# Mutating a minibinder against an RNA polymerase alpha C-terminal domain protein

A single tryptophan sits in the target site, its broad ring keeping company with asparagine, threonine and several acidic side chains. The target is an RNA polymerase alpha subunit C-terminal domain-containing protein from Desulfobacterales, and the binder is a helical minibinder of 90 residues. Every structure here, and every rise, fall or lack of change in binding, is a computed estimate rather than a measurement.

Target sequence: MEKQVAISILKGMTLSKCAHLHGISKLKCQTIVNTYCLKSNRALYDKLRWNPFDPGAPVTELRKHAQIFIDGAAINEKVTLHSSIWALPEVPIRILNALWESNFTDIQEILEYDQRSLLRLRNVGKGGLKKLLISLGKYGFSIKNIQKIPI

Starting binder: MTEEERQRRVIERKFRRKGRILSVVIRAARSDPSLAEYARSARELRAELRELERRYRRGEPVDQELMGVAAVIPSGGYGYIAEEAEERAQ

Backbone model:
């Protein structure tokens, strides 16, 4: 449903019509398309979300780049070492933001650090790291020197 | 390792690795016409990375600009293309 909602809005469906068709609020539709685009291409999304007082990027601006966002989301379905960190499923956006703010863009860059080094990142705690490691593990990836011993 | 040292290491590895990925794409396009647009874009991105690296070595802050250029590589599929090209060469 959320993928269909985001693509429909990007292709021109109004928030009101999309909300009616899917039985959800206009605000939820706006959140869905913004999250879709953010995960698809964070750097482009950030350029379109220049107003800190708006809850997200304007839908009209997202539509100008609709195919780029759709293509980026499709690329993220093939998770490899070269994939965006935003392709990782079931990782809290807060943790992906923390990685992004520490200059991580690709999955392979995370894998070069051990648990202690990642816990030193701003806004990365034990709970968030566990969710990140679980997501990485779905694809056979692991960080360096993983141990069960708490930090 | 200090936070400053960690950030410097991430940045320097990014220049090296992103540059390598783009160079592999450019080389693969020599024998694959379907990659022509990817190669054109890769050359532009590589030129941007090289300029950012020169600025970085002069002590300029490049973090936000580097993130913008480097993030295009996974979002545009350049890593996937480079991986396939290297497998075919082996």
């Amino acid at each position: 449903m959320e993928k269909q909602v985001a693509i429909s809005i990007l292709k021109g469906m109004t928030l009101s019509k999309c909300a009616h068709l899917h039985g959800i609020s206009k605000l939820k539709c706006q959140t869905i398309v913004n999250t879709y685009c953010l995960k698809s291409n964070r750097a482009l999304y950030d350029k379109l979300r220049w107003n800190p007082f708006d809850p997200g990027a304007p839908v009209t601006e997202l539509r100008k780049h609709a195919q780029i966002f759709i293509d980026g989301a499709a690329i993220n379905e093939k998770v490899t070492l070269h994939s965006s960190i935003w392709a990782l499923p079931e990782v809290p956006i807060r943790i992906l933001n923390a990685l992004w703010e520490s200059n991580f863009t690709d999955i392979q860059e995370i894998l070069e650090y051990d648990q202690r080094s990642l816990l030193r990142l701003r806004n990365v705690g034990k709970g968030g790291l566990k969710k990140l490691l679980i997501s990485l593990g779905k694809y056979g990836f692991s960080i360096k020197n993983i141990q069960k011993i708490p930090i | 390792m200090t936070e400053e040292e960690r950030q410097r290491r991430v940045i320097e590895r990014k220049f090296r690795r992103k540059g390598r990925i783009l160079s592999v794409v450019i080389r693969a396009a020599r024998s694959d016409p379907s990659l022509a647009e990817y190669a054109r874009s890769a050359r532009e991105l590589r030129a941007e990375l090289r300029e950012l690296e020169r600025r970085y070595r002069r002590g300029e802050p490049v973090d936000q600009e580097l993130m913008g250029v480097a993030a295009v590589i996974p979002s545009g599929g350049y890593g996937y293309i480079a991986e396939e090209a290297e497998e075919r060469a082996q």

At the start, the binder's helix 1 presents K14, R17 and K18 to an acidic patch formed by the target's D106, E109 and E112. Helix 3 rests M67 and A71 against the target's tryptophan, W100. Each variant is made from, and compared with, the working design, the best one so far. Mutations always refer to the binder.

## E3->Q, Q7->K and K18->Y

With E3->Q, Q7->K and K18->Y in helix 1, computed binding goes up. Y18 replaces lysine's salt bridges to the target's D106 and E109 with hydrogen bonds to T105 and D106, while the binder's R17 takes up the pairing with E109. Position 7 loses its hydrogen bond to the target's N103, and neither Q3 nor K7 holds a steady contact. The credit cannot be divided, and all three mutations enter the working design.

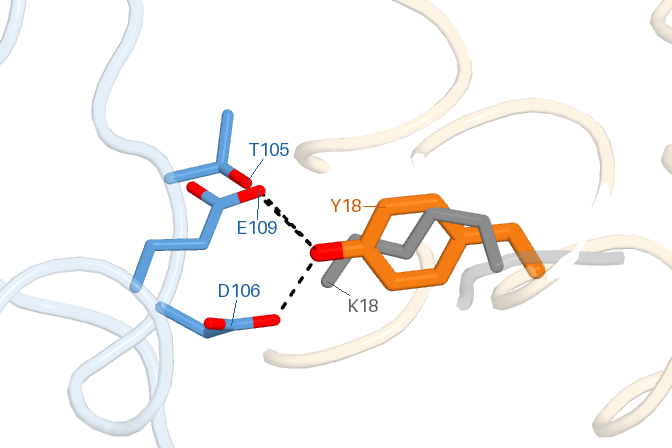
K18->Y beside the target's T105, D106 and E109, with the old side chain gray, the new one orange and target residues blue. In every panel, a dashed line is a polar contact in that particular model; the description keeps to bonds found in a majority of the models.

## K7->E

K7->E sends computed binding sharply down, and the variant has no reliable pose. K7 has no steady partner, so no lost contact explains this. Reversing the charge may be unfavorable in this particular background. Lysine stays.

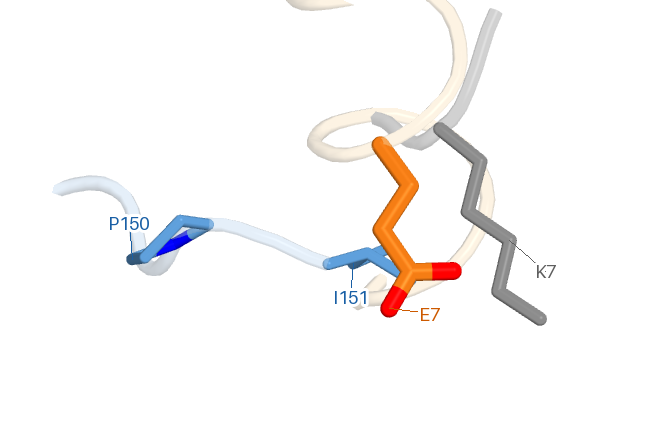
K7->E near the target's P150 and I151, with the variant laid onto the earlier design's pose.

## A71->L

Computed binding drops steeply with A71->L, leaving the binding mode uncertain. In helix 3, A71 lies against the target's W100. Leucine is also nonpolar but much bulkier, so the likely problem is lack of room beside the ring. Alanine is kept.

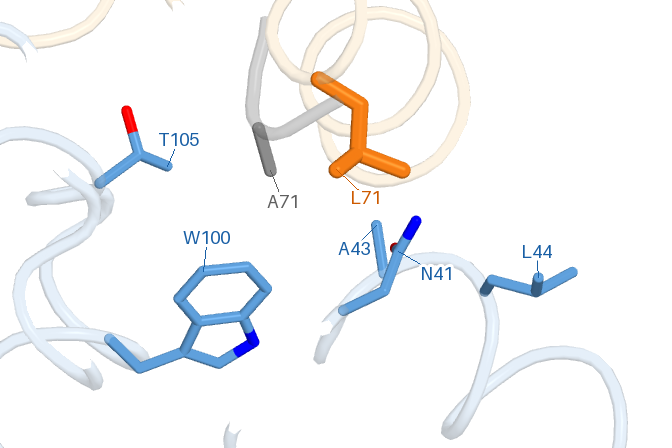
A71->L among the target's N41, A43, L44, W100 and T105.

## K7->I, R17->Q and G76->T

Combining K7->I, R17->Q and G76->T brings computed binding far down, with no dependable complex predicted. Glutamine cannot reproduce R17's salt bridge to the target's E109. Threonine adds a branched side chain where G76, in helix 3, only grazes the target's I75. Either could hurt, as could the change at the otherwise unengaged position 7. None is retained.

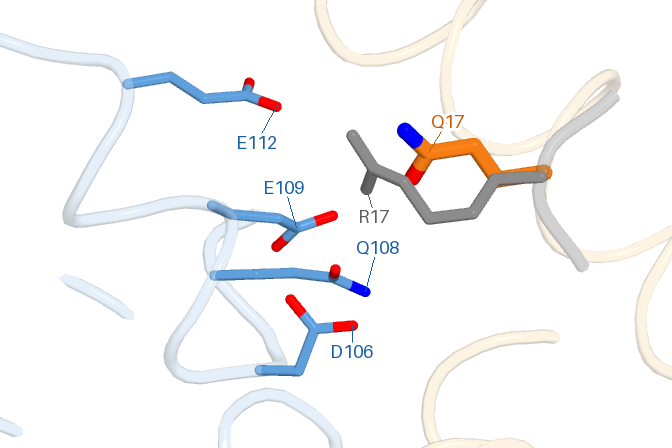
R17->Q near the target's D106, Q108, E109 and E112.

## K14->R

K14->R causes a large fall in computed binding, and the pose becomes uncertain. K14 hydrogen-bonds to the target's T105 and the backbone of N103, and forms a salt bridge with E109. Arginine keeps the charge, but its broad, flat end may not fit where lysine's compact amino group does. The working design keeps lysine.

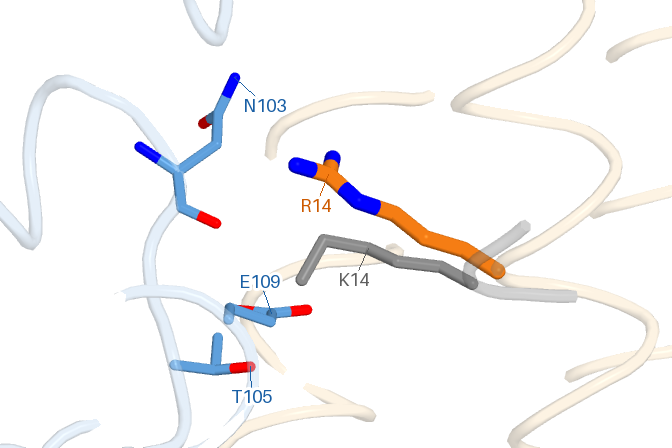
K14->R by the target's N103, T105 and E109, with the variant placed on the earlier design's pose.

## P74->F

After P74->F, computed binding goes down heavily and no trustworthy pose emerges. P74, in helix 3, nestles against the target's S84 and D106. A phenyl ring may crowd them, and removing proline also changes the constraints on the backbone. The mutation is dropped.

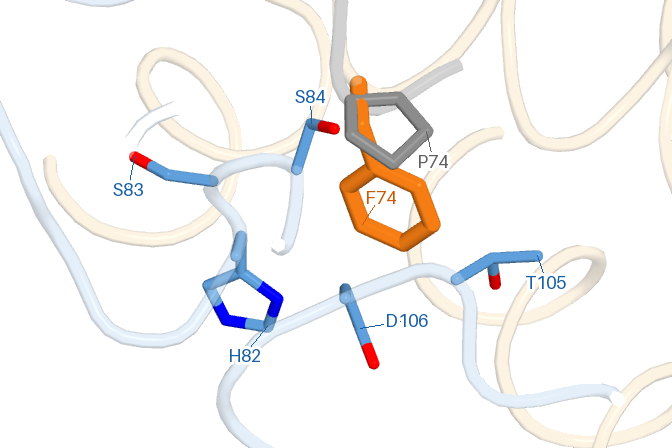
P74->F beside the target's H82, S83, S84, T105 and D106.

## Y18->I

Y18->I lowers computed binding. Isoleucine is shorter than tyrosine and has no hydroxyl, and the hydrogen bonds to the target's T105 and D106 disappear. The binder's A71 also leaves the target's W100, while Q3 and K7 find the target's R122 and S102, respectively. The result suggests that this polar spot favors a side chain able to reach it and hydrogen-bond. Tyrosine remains.

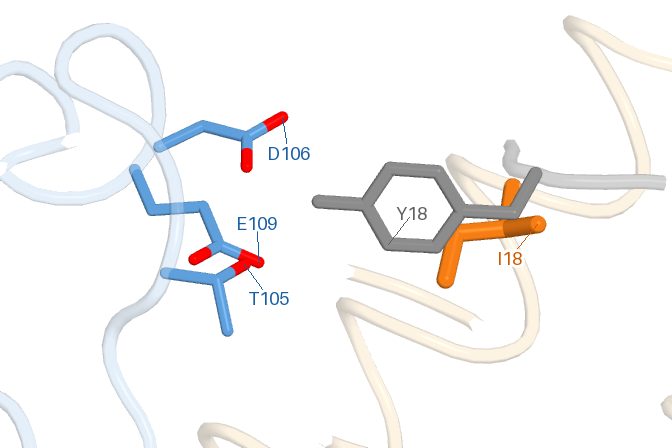
Y18->I near the target's T105, D106 and E109.

## R13->K, Y18->F and M67->F

Together, R13->K, Y18->F and M67->F push computed binding far down, and the binder cannot be placed with confidence. Lysine shortens the side chain that pairs with the target's E112, and F18 lacks tyrosine's hydroxyl. F67 puts a rigid ring where flexible methionine fits against the target's W100, N103 and T105. Any of these could be responsible, and the set is discarded.

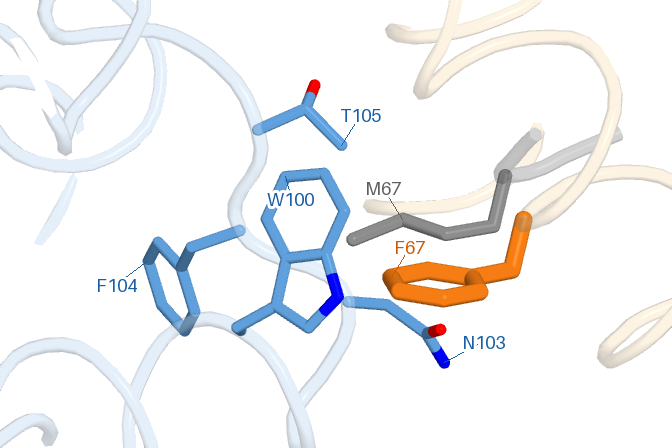
M67->F against the target's W100, N103, F104 and T105.

## R13->T, R17->L and M67->N

Computed binding falls a long way with R13->T, R17->L and M67->N, and no convincing pose remains. The first two remove the charges that pair with the target's E112 and E109. The third puts a short polar amide beside the target's W100. Electrostatics and packing may both suffer, and the working design is unchanged.

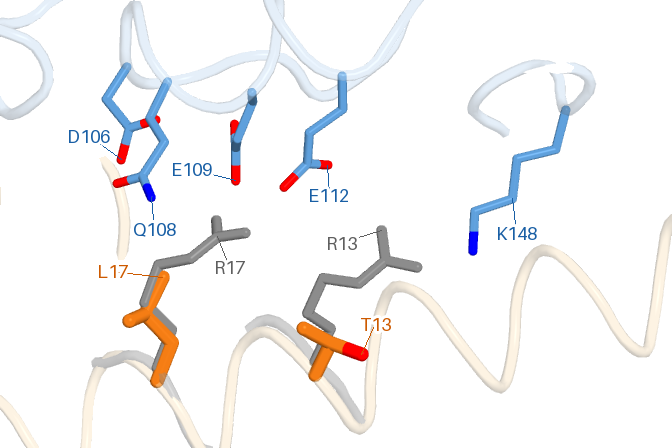
R17->L and R13->T near the target's D106, Q108, E109, E112 and K148, with the variant overlaid on the earlier design's pose.

## K14->Y

For K14->Y, computed binding is much lower and the pose is unresolved. Tyrosine can donate a hydrogen bond, but it is bulky and offers no positive charge to the target's E109. Taken with the arginine result, this suggests that lysine's shape matters here, beyond its charge. K14 stays.

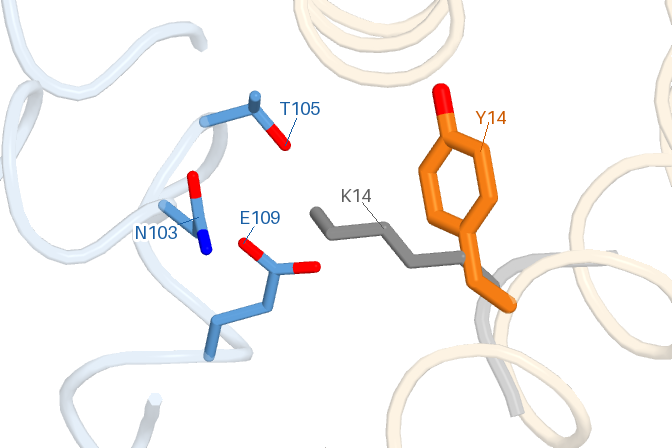
K14->Y by the target's N103, T105 and E109, with the variant set onto the earlier design's pose.

## R9->Q, R13->K and M67->E

R9->Q, R13->K and M67->E drive computed binding steeply down, without a reliable complex. R9 has no steady contact to lose, and K13 might reach the target's E112 less well than arginine. E67 places a charge in the packing against the target's W100, which could be costly to shield from water. The effects cannot be separated, and none of these mutations is kept.

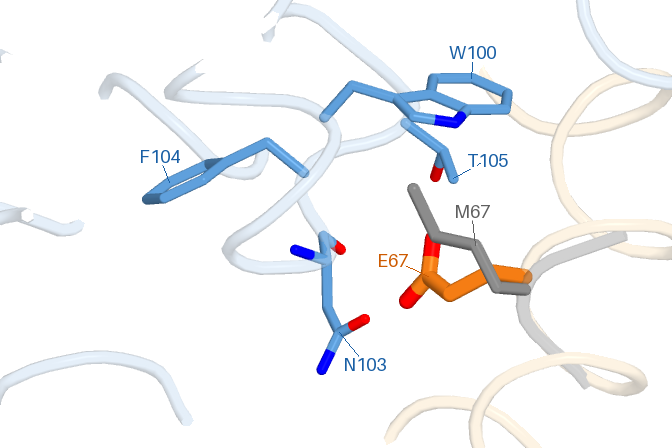
M67->E among the target's W100, N103, F104 and T105, with the variant laid onto the earlier design's pose.

## R13->Q

Computed binding goes down with R13->Q. The salt bridge from helix 1 to the target's E112 gives way to a glancing touch, although the binder's K14 regains its packing against the target's N103. Glutamine is shorter and neutral, so the lost charge pair is the likely cause. Arginine is retained.

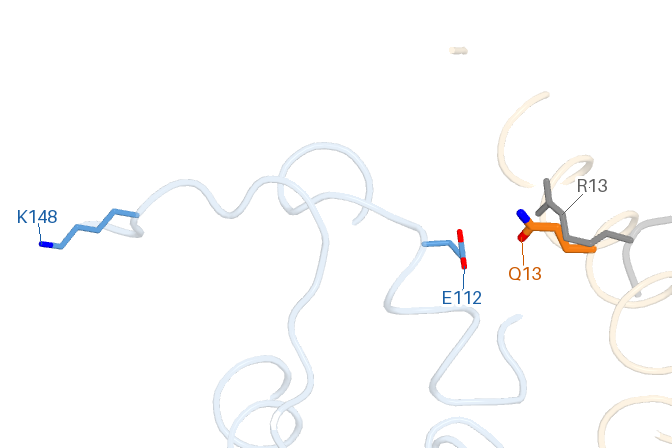
R13->Q near the target's E112 and K148.

## R6->L

R6->L raises computed binding. Near the start of helix 1, arginine has no steady partner, whereas leucine settles against the target's Y113, S117 and L121. A nonpolar side chain plausibly suits this largely hydrophobic patch. Nearby, the binder's Q3 and K7 now touch the target's L121 and S102, respectively, and the backbone of M1 hydrogen-bonds to the target's R120. L6 joins the working design.

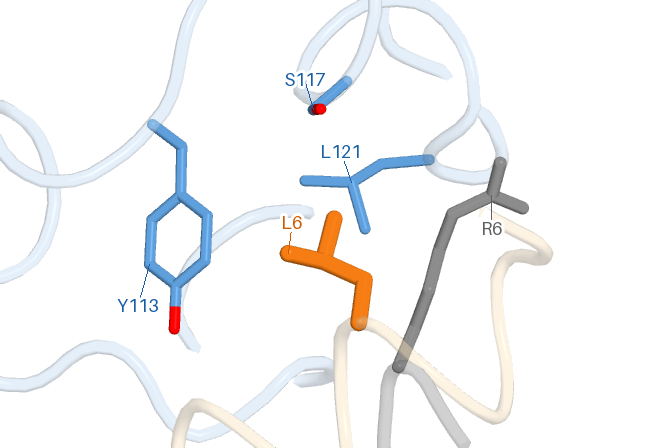
R6->L against the target's Y113, S117 and L121, with the old binder laid onto the new pose.

## Q3->E, L6->R and Y80->L

With Q3->E, L6->R and Y80->L, computed binding goes down sharply and the pose shifts. E3 loses contact with the target's L121, and L80, in helix 4, gives up tyrosine's packing against the target's I75. R6 still lies on the target's Y113 and L121 and hydrogen-bonds to the backbone of S102, but the binder's M1, K7 and V10 all lose contacts. Undoing L6 probably contributes, though it is not isolated here. The variant is set aside.

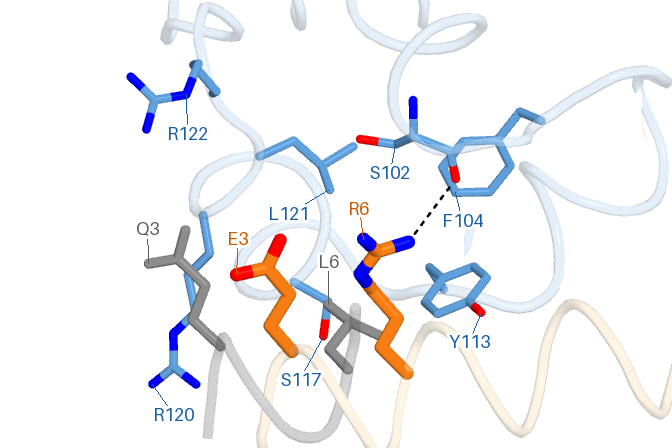
L6->R and Q3->E near the target's S102, F104, Y113, S117, R120, L121 and R122.

## R9->E, D63->S and Y80->S

Computed binding rises with R9->E, D63->S and Y80->S. Where R9 only brushes the target's Y113, E9 packs against it and forms a hydrogen bond, a natural pairing of carboxylate and phenol. S63, in helix 3, hydrogen-bonds to the target's N103, as D63 did through its backbone. S80 lets go of the target's I75 and barely reaches T80 and H82. The new bond to Y113 may explain the gain, but the mutations are tested only together, and all three carry forward.

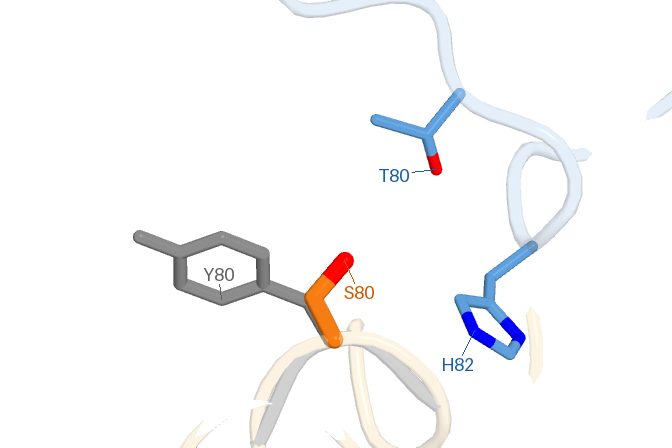
Y80->S near the target's T80 and H82, with the old binder placed on the new pose.

## M67->F, P74->A and E86->M

M67->F, P74->A and E86->M produce a large drop in computed binding and no credible pose. F67 again stiffens the side chain beside the target's W100, while A74 removes the proline ring that fits against the target's S84, T105 and D106. E86, in helix 4, has no steady contact. The helix 3 mutations are the likelier causes, and all three are left behind.

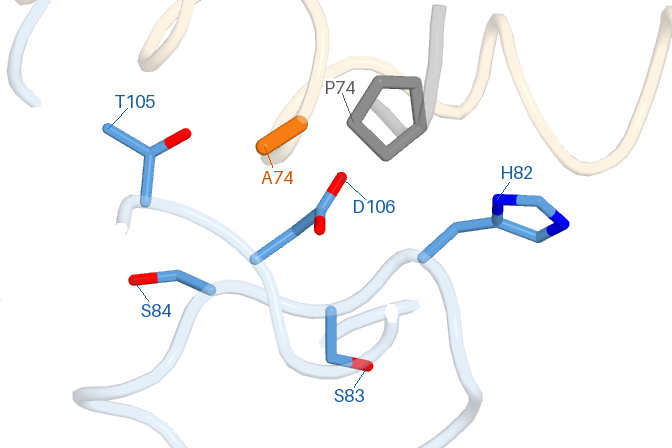
P74->A beside the target's H82, S83, S84, T105 and D106.

## K14->T, R17->S and P74->T

Under K14->T, R17->S and P74->T, computed binding goes far down and the arrangement of the complex is uncertain. Threonine is probably too short to reach K14's partners. Serine cannot replace R17, which by now forms a salt bridge with the target's D106 and a hydrogen bond with Q108. Proline's fit at position 74 is altered too, so no single cause stands out. The working design stays as it is.

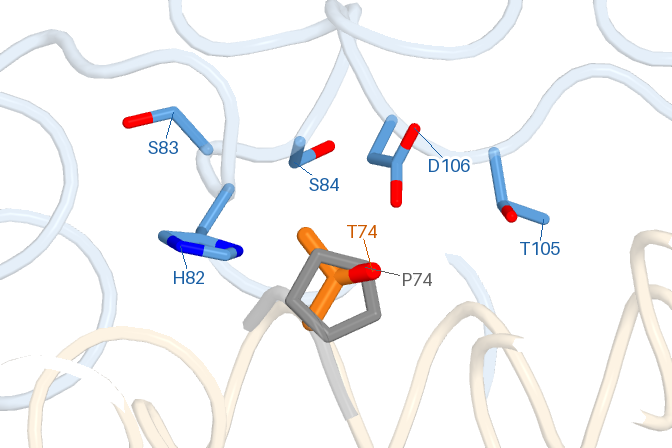
P74->T near the target's H82, S83, S84, T105 and D106, with the variant overlaid on the earlier design's pose.

## K7->E in the updated working design

This time K7->E makes computed binding go up. K7 now rests against the target's S102, and glutamate keeps that contact while adding a hydrogen bond, although the binder's S63 loses its bond to the target's N103. The same mutation was very damaging before L6, E9, S63 and S80 arrived. Those changes may have seated helix 1 where glutamate can use S102, so a mutation's value depends on its background. E7 is kept.

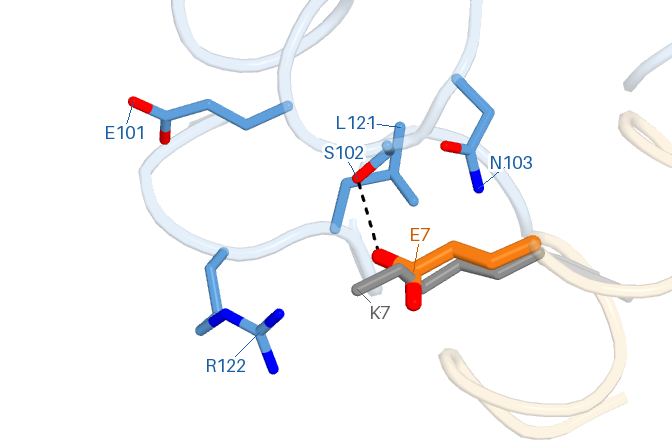
K7->E near the target's E101, S102, N103, L121 and R122.

## The final design and what the target favors

This last variant is the best overall, with a confidently modelled interface and computed binding far above the start. It carries E3->Q, R6->L, Q7->E, R9->E, K18->Y, D63->S and Y80->S.

Final binder: MTQEELEREVIERKFRRYGRILSVVIRAARSDPSLAEYARSARELRAELRELERRYRRGEPVSQELMGVAAVIPSGGYGSIAEEAEERAQ

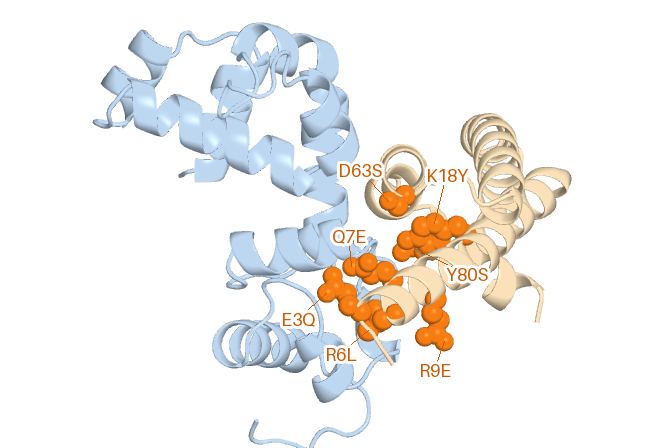
The whole final complex, with the target pale blue, the binder pale orange and side chains that differ from the start as orange spheres.

The predictions favor a helix 1 that begins with nonpolar packing and continues with specific polar contacts. The binder's L6 and V10 cover the target's F104 and Y113, with L6 also reaching L121. In this setting, glutamates at binder positions 7 and 9 hydrogen-bond to the target's S102 and Y113.

The target's acidic patch favors lysine at binder position 14 and arginine at 13. R17 pairs with it too, though that residue is never mutated alone. At position 18, hydrogen-bonding tyrosine is preferred to isoleucine.

On helix 3, the predictions favor a small residue at 71 against the target's W100 and a compact proline at 74. Flexible, nonpolar M67 also appears suitable, although its replacements all come with other mutations. The changes to avoid are added bulk at 71 or 74, replacement of K14 even by arginine, and removal of the positive charges facing the acidic patch.